Designing a Minibinder Against the UPF0201 Protein Metho_2435

How does a small helical protein cover a surface that is oily in some places and polar in others? That is the problem posed by Metho_2435, a UPF0201 protein from Methanosarcinaceae. Its site mixes phenylalanine, valine, leucine and proline with threonines and acidic side chains. Burying the first group is favorable, but the second needs new partners when water is pushed aside.

Target sequence: MIEVRISARVNPTETEEKVRTAVQSIFPTVDLIYNATDDTGLYGNVEGISDLGGLLHLHHLLREEEIIDTARTQFEVGMSRDAPFTSFRISKFVAFVGRLNFPAGEEPLGSIHITMSANSSFELQRLIEWLAPPTEKGKILFETDIEDVEIT

Starting binder, 72 residues: GLSPAEEKMKQIKLKVLRKHLKIVRKGKKHYQRMLVENPGDRKAVEIYQFYVDNFQEQEEKVVAKIAEVEAE

In silico complex, binder last:
Amino acid sequence: MIEVRISARVNPTETEEKVRTAVQSIFPTVDLIYNATDDTGLYGNVEGISDLGGLLHLHHLLREEEIIDTARTQFEVGMSRDAPFTSFRISKFVAFVGRLNFPAGEEPLGSIHITMSANSSFELQRLIEWLAPPTEKGKILFETDIEDVEIT
Amino acid sequence: GLSPAEEKMKQIKLKVLRKHLKIVRKGKKHYQRMLVENPGDRKAVEIYQFYVDNFQEQEEKVVAKIAEVEAE
Repeated sequence: MIEVRISARVNPTETEEKVRTAVQSIFPTVDLIYNATDDTGLYGNVEGISDLGGLLHLHHLLREEEIIDTARTQFEVGMSRDAPFTSFRISKFVAFVGRLNFPAGEEPLGSIHITMSANSSFELQRLIEWLAPPTEKGKILFETDIEDVEIT
Repeated sequence: GLSPAEEKMKQIKLKVLRKHLKIVRKGKKHYQRMLVENPGDRKAVEIYQFYVDNFQEQEEKVVAKIAEVEAE
């Protein structure tokens, strides 16, 4: 079924709490753990794993911020050629203030990294269609139900 | 006084922090340039300004952290 992996780096001048807040502003129901990533304790990582339900707030924000076309492009660009998953990034700092942004380039302090994995390419396509359905002239052509994402 | 192992760890921390300071300063300059180059895109300007302000805060924090570690 759908598995969502989320991670974000904690830099020496950031706090675990602030990075948790940024991630949870987009993924409020995902349990996050902190791990130090070097011997100095100056760098760390915040990580979480979720099912499909962890994407409910992202689904809402994509509509509220009116960035569905951008999101669909990011999900499609991030698709693996060999396995049914996609990876994309969202801005950590912008997420801290409760907004959603797909960064265009490298972020020197790191981004929030998301990998959405499915059991099949069909399941992945249904996930992407649920999050970022086709639009025409800025208007969503149709919505699909979350219950239909993980069907066989 | 610090033991030899503690002194080595202190110097490793300073090296990491000084490298991070360079990264933060480059990031600030990058987004300051993006503001100059994209003045008419109001949504982009708002986001670039958030980045500039964040990097300014990060620069101040890393400088303070270096001073703390140096004083150990």

Every structure here is computed, and every verdict on binding comes from a prediction about the interface, not a measurement.

The binder's first helix lies mainly against target loops around Pro12 and Leu42. Its second reaches target Thr13, a helical patch around Phe93, and the loop carrying Pro108 and Leu109. Each mutant changes the binder and is compared with the working design, the best ranked so far.

1. What is the binding outcome of Asn54 to Phe? Result: Predicted binding is essentially unchanged. On the second helix, Asn54 rests against target Phe93. The ring keeps that contact and adds target Leu109, while binder Glu46 loses its salt bridge to target Arg99. Gain and loss may cancel, and Asn54 stays.

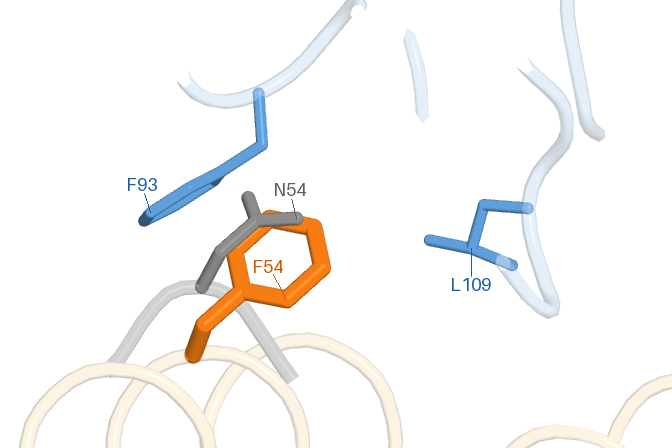
Asn54 to Phe, with the old side chain gray, the new one orange, and target Phe93 and Leu109 blue. Throughout, dashed lines are the polar contacts of just the one model drawn; the text counts only contacts that most of the models share.

2. Is the joint effect of Phe55 to Pro and Gln58 to Ile on affinity positive, negative or null? Result: Negative, as computed. In the working design, Phe55 covers target Pro108 and Leu109, and Gln58 hydrogen-bonds to target Thr13. The mutant cannot be placed reliably. Proline may distort the second helix, and isoleucine cannot make that bond, but their effects are not separable.

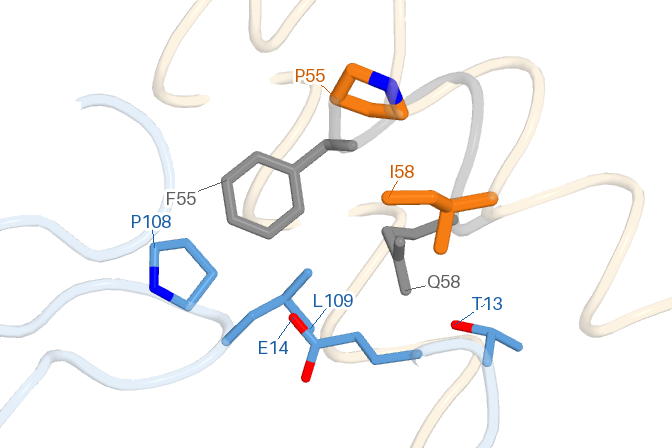
Phe55 to Pro and Gln58 to Ile, with target Thr13, Glu14, Pro108 and Leu109.

3. Is binding stronger or weaker with Ile12 to Lys? Result: Stronger, by prediction. On the first helix, isoleucine only grazes target Thr40. Lysine lies against target Asp39 and Thr40 and forms a salt bridge with the aspartate, a likely source of the gain. Elsewhere, binder His20 gains a hydrogen bond to target Thr13, and binder Glu46 loses its salt bridge. Lys12 is carried forward.

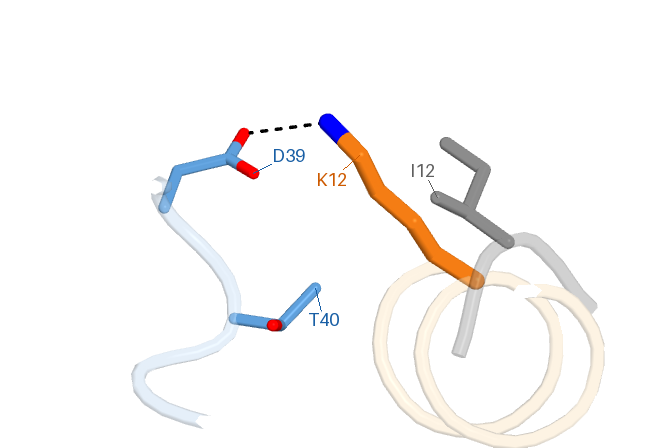
Ile12 to Lys, beside target Asp39 and Thr40.

4. How does binding fare with Ile23 to Val plus Tyr31 to Leu? Result: Modelled binding is impaired. The original first-helix residues just brush target Pro108 and Glu106, respectively. Val23 settles against the proline, while Leu31 finds no lasting partner. These small shifts do not explain the decline, and neither change is kept.

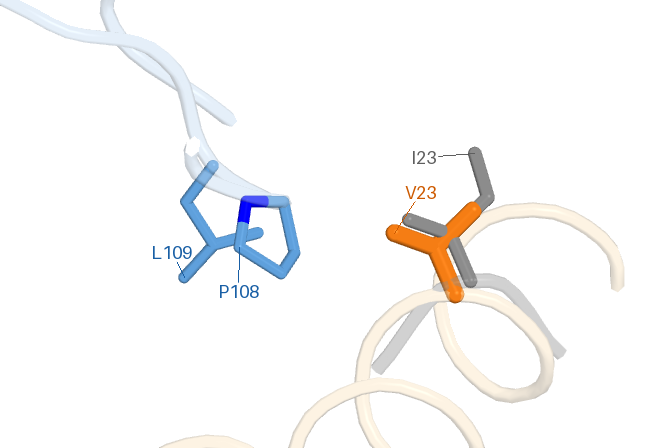
Ile23 to Val, near target Pro108 and Leu109.

5. Is Tyr51 to Lys positive, negative or null for affinity? Result: The predicted effect is negative. From the second helix, Tyr51 hydrogen-bonds to target Ser91 and Glu107 and leans on target Phe93. With lysine, no trustworthy bound arrangement emerges. A flexible cation seems a poor substitute for the ring and hydroxyl, even near a glutamate.

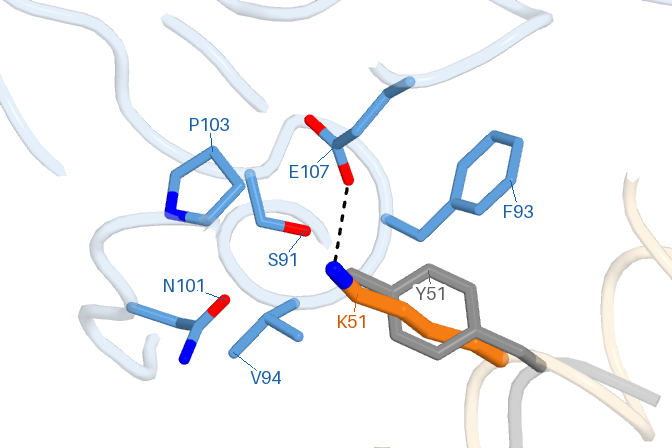
Tyr51 to Lys, among target residues including Ser91, Phe93 and Glu107.

6. Does Lys13 to Leu make binding stronger or weaker? Result: Weaker, in the model. Both side chains reach from the first helix to target Thr40 and Leu42. Other contacts rearrange: binder Glu46 regains its salt bridge, but binder Met9 leaves target Thr40 and binder Phe50 leaves target Phe93. No clear cause stands out, and Lys13 stays.

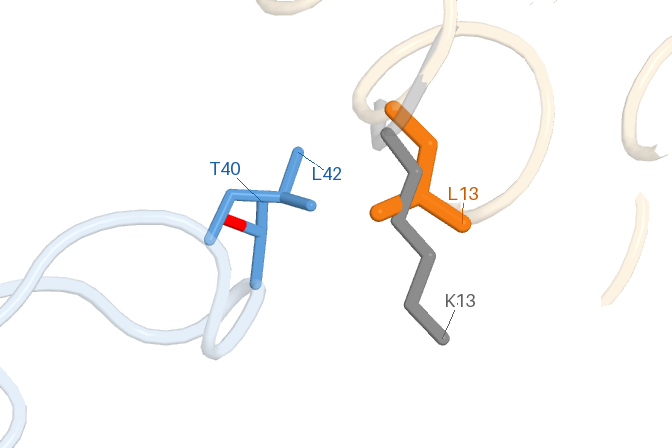
Lys13 to Leu, beside target Thr40 and Leu42.

7. What happens to binding with Val16 to Tyr? Result: Impaired binding is predicted. Val16, on the first helix, fits against target Leu42 and Tyr43. Tyrosine also reaches target Thr40, but binder His20 loses its hydrogen bond to target Tyr43, and binder Lys12 no longer lies against target Asp39. The larger ring probably crowds its neighbors.

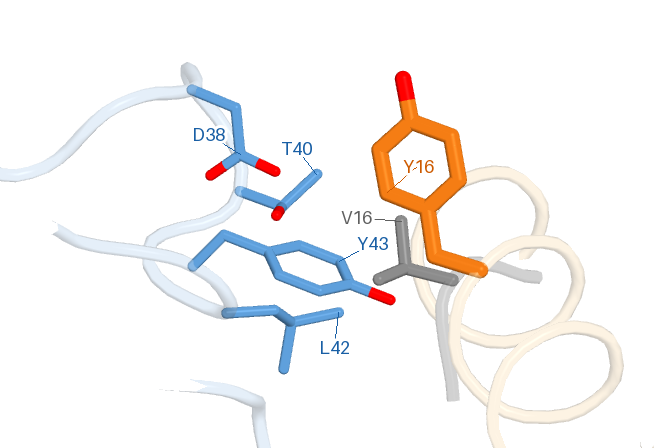
Val16 to Tyr, with target Asp38, Thr40, Leu42 and Tyr43.

8. Is the effect of His20 to Val positive, negative or null? Result: Strongly negative for computed affinity. This first-helix histidine sits against target Asn11 and Pro12 and hydrogen-bonds to target Thr13 and Tyr43. The mutant has no dependable placement, plausibly because valine is short and its side chain cannot hydrogen-bond.

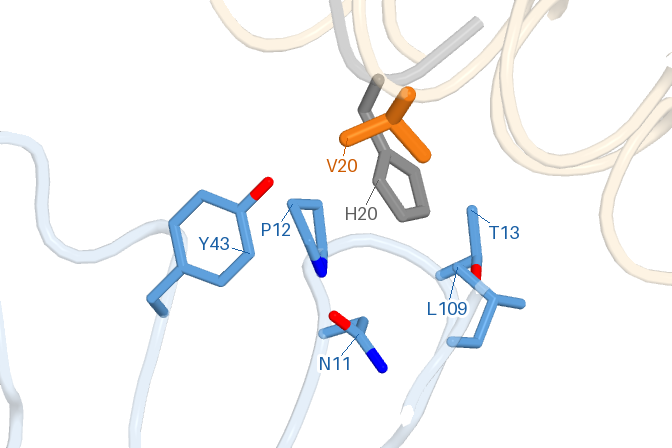
His20 to Val, with target Asn11, Pro12, Thr13, Tyr43 and Leu109.

9. Is binding stronger or weaker with His20 to Tyr? Result: Much stronger, by prediction. Tyrosine gives up the bond to target Tyr43 but keeps histidine's other contacts and adds packing against target Thr13 and Leu109, while binder Gln58 lets go of that leucine. The larger ring appears to fill the space better while still offering a polar group. Tyr20 joins the working design.

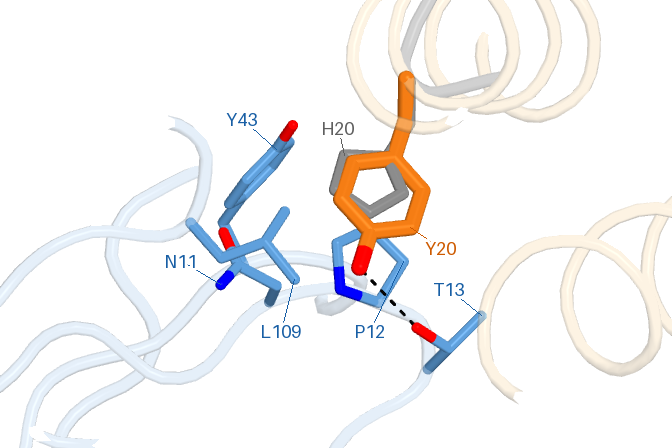
His20 to Tyr, with target Asn11, Pro12, Thr13, Tyr43 and Leu109.

10. What is the outcome of Tyr20 to Met? Result: Predicted binding is severely impaired. Methionine touches target Asn11, Pro12, Tyr43 and Leu109, but neither packs against nor bonds to target Thr13. Other contacts come and go across the interface. Flexible hydrophobic bulk apparently cannot replace a rigid ring with a polar tip.

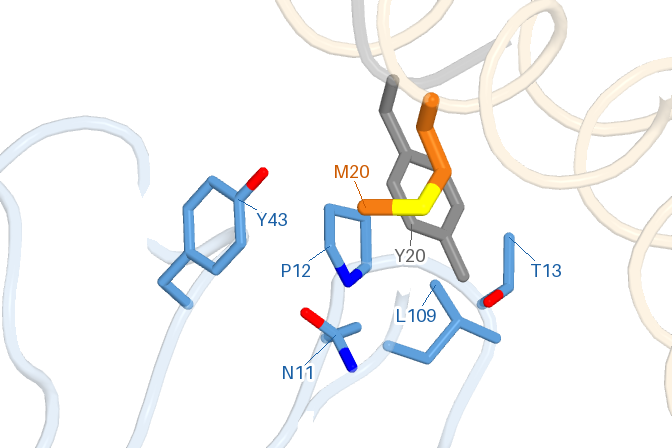
Tyr20 to Met, with target Asn11, Pro12, Thr13, Tyr43 and Leu109.

11. Are Tyr20 to Arg and Lys65 to Arg together positive, negative or null? Result: Strongly negative for modelled affinity. The mutant's position on the target is uncertain. Lys65, on the second helix, only skims target Pro12 and Leu42, so losing the well-packed Tyr20 is the likelier cause, though this pair cannot establish it.

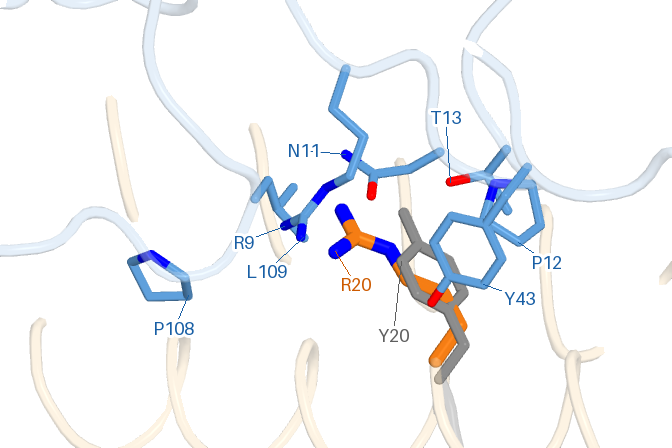
Tyr20 to Arg, overlaid on the working design's pose near target Arg9, Asn11, Pro12 and Thr13.

12. Does Gln58 to Arg give stronger or weaker binding? Result: Much weaker, as computed. Gln58 hydrogen-bonds to target Thr13, and no convincing complex is found with arginine. The longer, charged side chain may not fit where a neutral amide does. Gln58 stays.

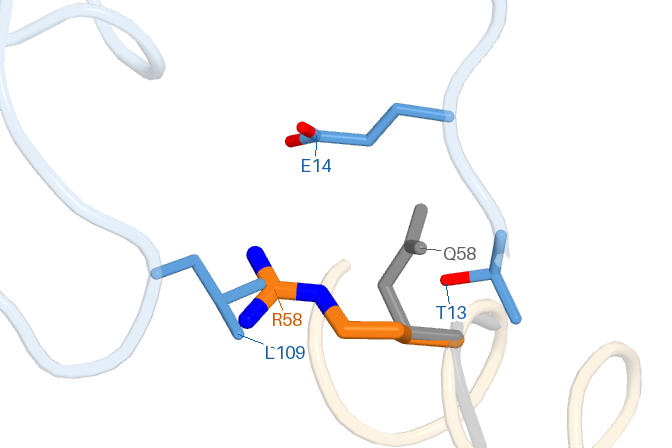
Gln58 to Arg, overlaid on the working design's pose near target Thr13, Glu14 and Leu109.

13. How does binding respond to Asn54 to Tyr? Result: Improved binding is predicted. Where asparagine meets only target Phe93, tyrosine also covers target Glu14, Phe96 and Leu109 and hydrogen-bonds to the glutamate. Binder Tyr51 loses its bond to target Ser91. Phenylalanine's neutral result in mutant 1 suggests that the hydroxyl matters, although the working design has changed since then. Tyr54 is carried forward.

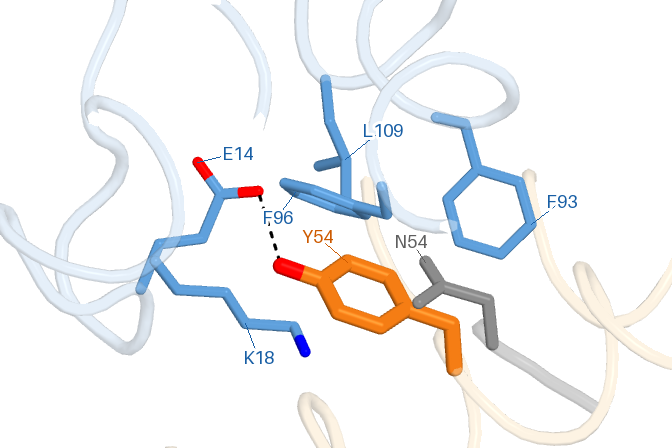
Asn54 to Tyr, with target Glu14, Lys18, Phe93, Phe96 and Leu109.

14. Is the effect of Phe50 to Ile plus Phe55 to Leu positive, negative or null? Result: Positive for predicted affinity. Ile50 keeps target Phe93 and trades target Val97 for Val94. Leu55 holds target Pro108 and Leu109 and adds Phe93. Binder Ile47 also reaches target Val94, and the binder's Glu46 salt bridge and lost Tyr51 bond return. Smaller side chains may seat the second helix better. Both are kept, with the credit going to the pair.

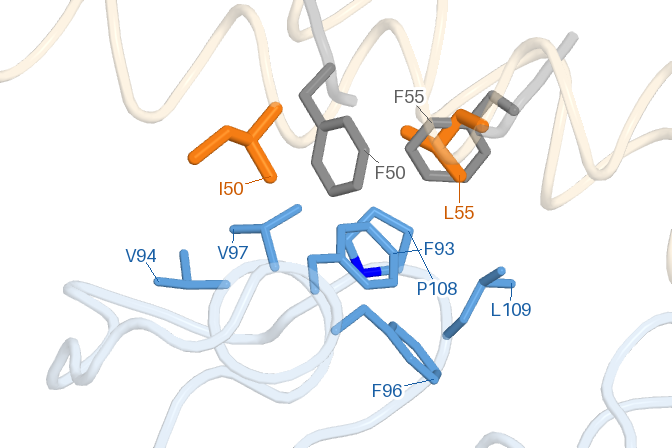
Phe50 to Ile and Phe55 to Leu, near target Phe93, Val94, Val97, Pro108 and Leu109.

15. Is binding stronger or weaker with Leu55 to Pro? Result: Weaker, in the model. Proline retains target Phe93 but loses Pro108 and Leu109. Binder Tyr20 also parts from target Thr13, although binder Ile23 and Tyr51 gain contacts. Proline's short reach and tendency to bend helices could both contribute.

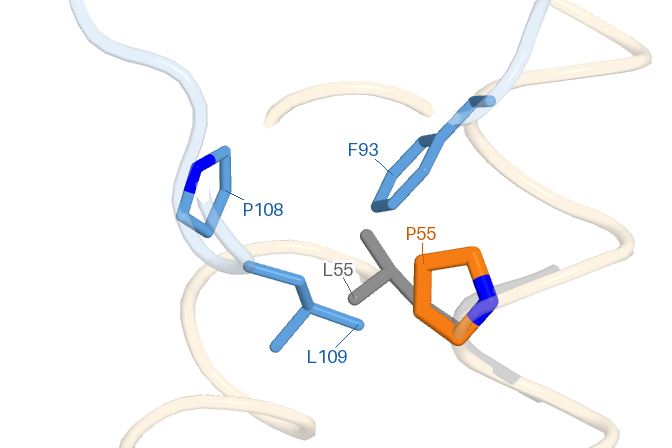
Leu55 to Pro, with target Phe93, Pro108 and Leu109.

16. What do Lys13 to Arg and Lys61 to Gln do to binding? Result: Computed binding is about the same. Arg13 still meets target Thr40 and Leu42, and Gln61, on the second helix, still meets target Thr13. Binder Tyr20 leaves that threonine and bonds to the backbone of target Pro12, perhaps an even trade. The working design stands.

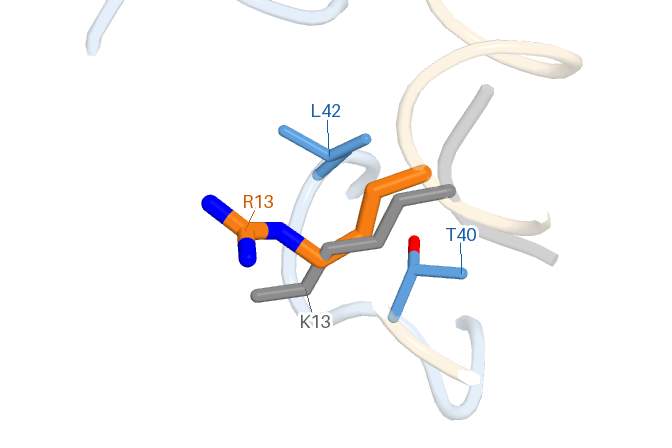
Lys13 to Arg, beside target Thr40 and Leu42.

17. Is Lys13 to Leu with Leu55 to Thr positive, negative or null for affinity? Result: Negative, by prediction. Leu13 keeps lysine's partners, but small, polar Thr55 loses target Pro108 and scarcely reaches target Phe93 and Leu109. Thinner packing may hurt, yet Leu13 alone ranks lower in mutant 6, so threonine's share is unclear.

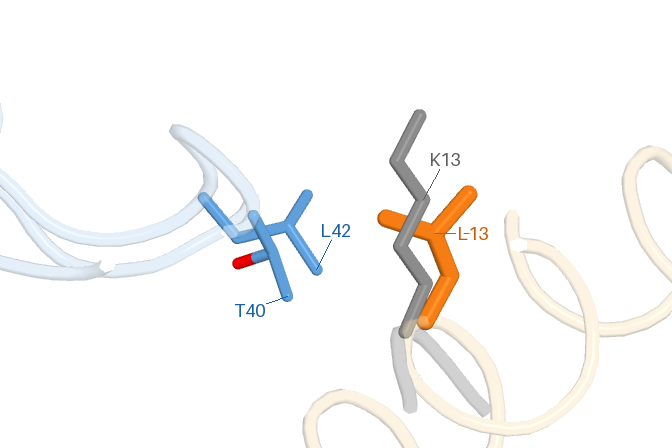
Lys13 to Leu, with target Thr40 and Leu42.

18. Does Gly27 to Gln make binding stronger or weaker? Result: Weaker, as modelled. On the first helix, glycine hardly meets target Pro108. Glutamine rests against it, but binder Leu55 loses that same partner, and binder Tyr20 shifts from target Thr13 to the target Pro12 backbone. The added side chain may displace a more useful contact. Gly27 stays.

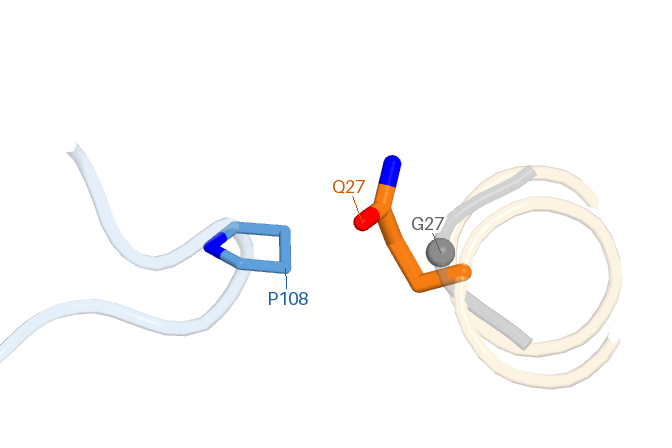
Gly27 to Gln, beside target Pro108.

The best design overall is mutant 14, which carries Ile12 to Lys, His20 to Tyr, Phe50 to Ile, Asn54 to Tyr and Phe55 to Leu. Its predicted binding ranks far above that of the start, and its interface is modelled with confidence.

Final sequence: GLSPAEEKMKQKKLKVLRKYLKIVRKGKKHYQRMLVENPGDRKAVEIYQIYVDYLQEQEEKVVAKIAEVEAE

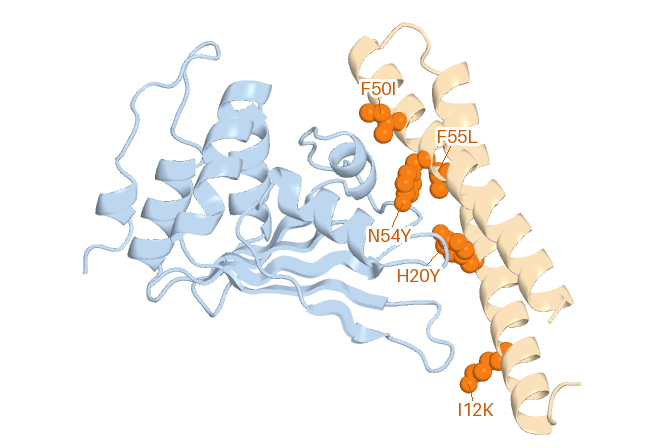
The final complex, with the target pale blue, the binder pale orange, and side chains that differ from the start as orange spheres.

What does this target want? The predictions favor rings that both pack and hydrogen-bond: binder Tyr20 at target Pro12 and Thr13, binder Tyr51 at target Ser91 and Glu107, and binder Tyr54 between target Glu14 and Phe93. Around these, they favor the binder's Ile50 and Leu55, as a pair, on the hydrophobic patch, its neutral Gln58 facing target Thr13, and its positive Lys12 beside target Asp39. Binder position 13 appears to suit a long, basic side chain.

On the binder, the predictions argue against nonaromatic residues at 20, positive charge at 51 or 58, leucine at 13, proline at 55, and extra bulk at 16 or 27, where a new contact comes at the expense of existing ones.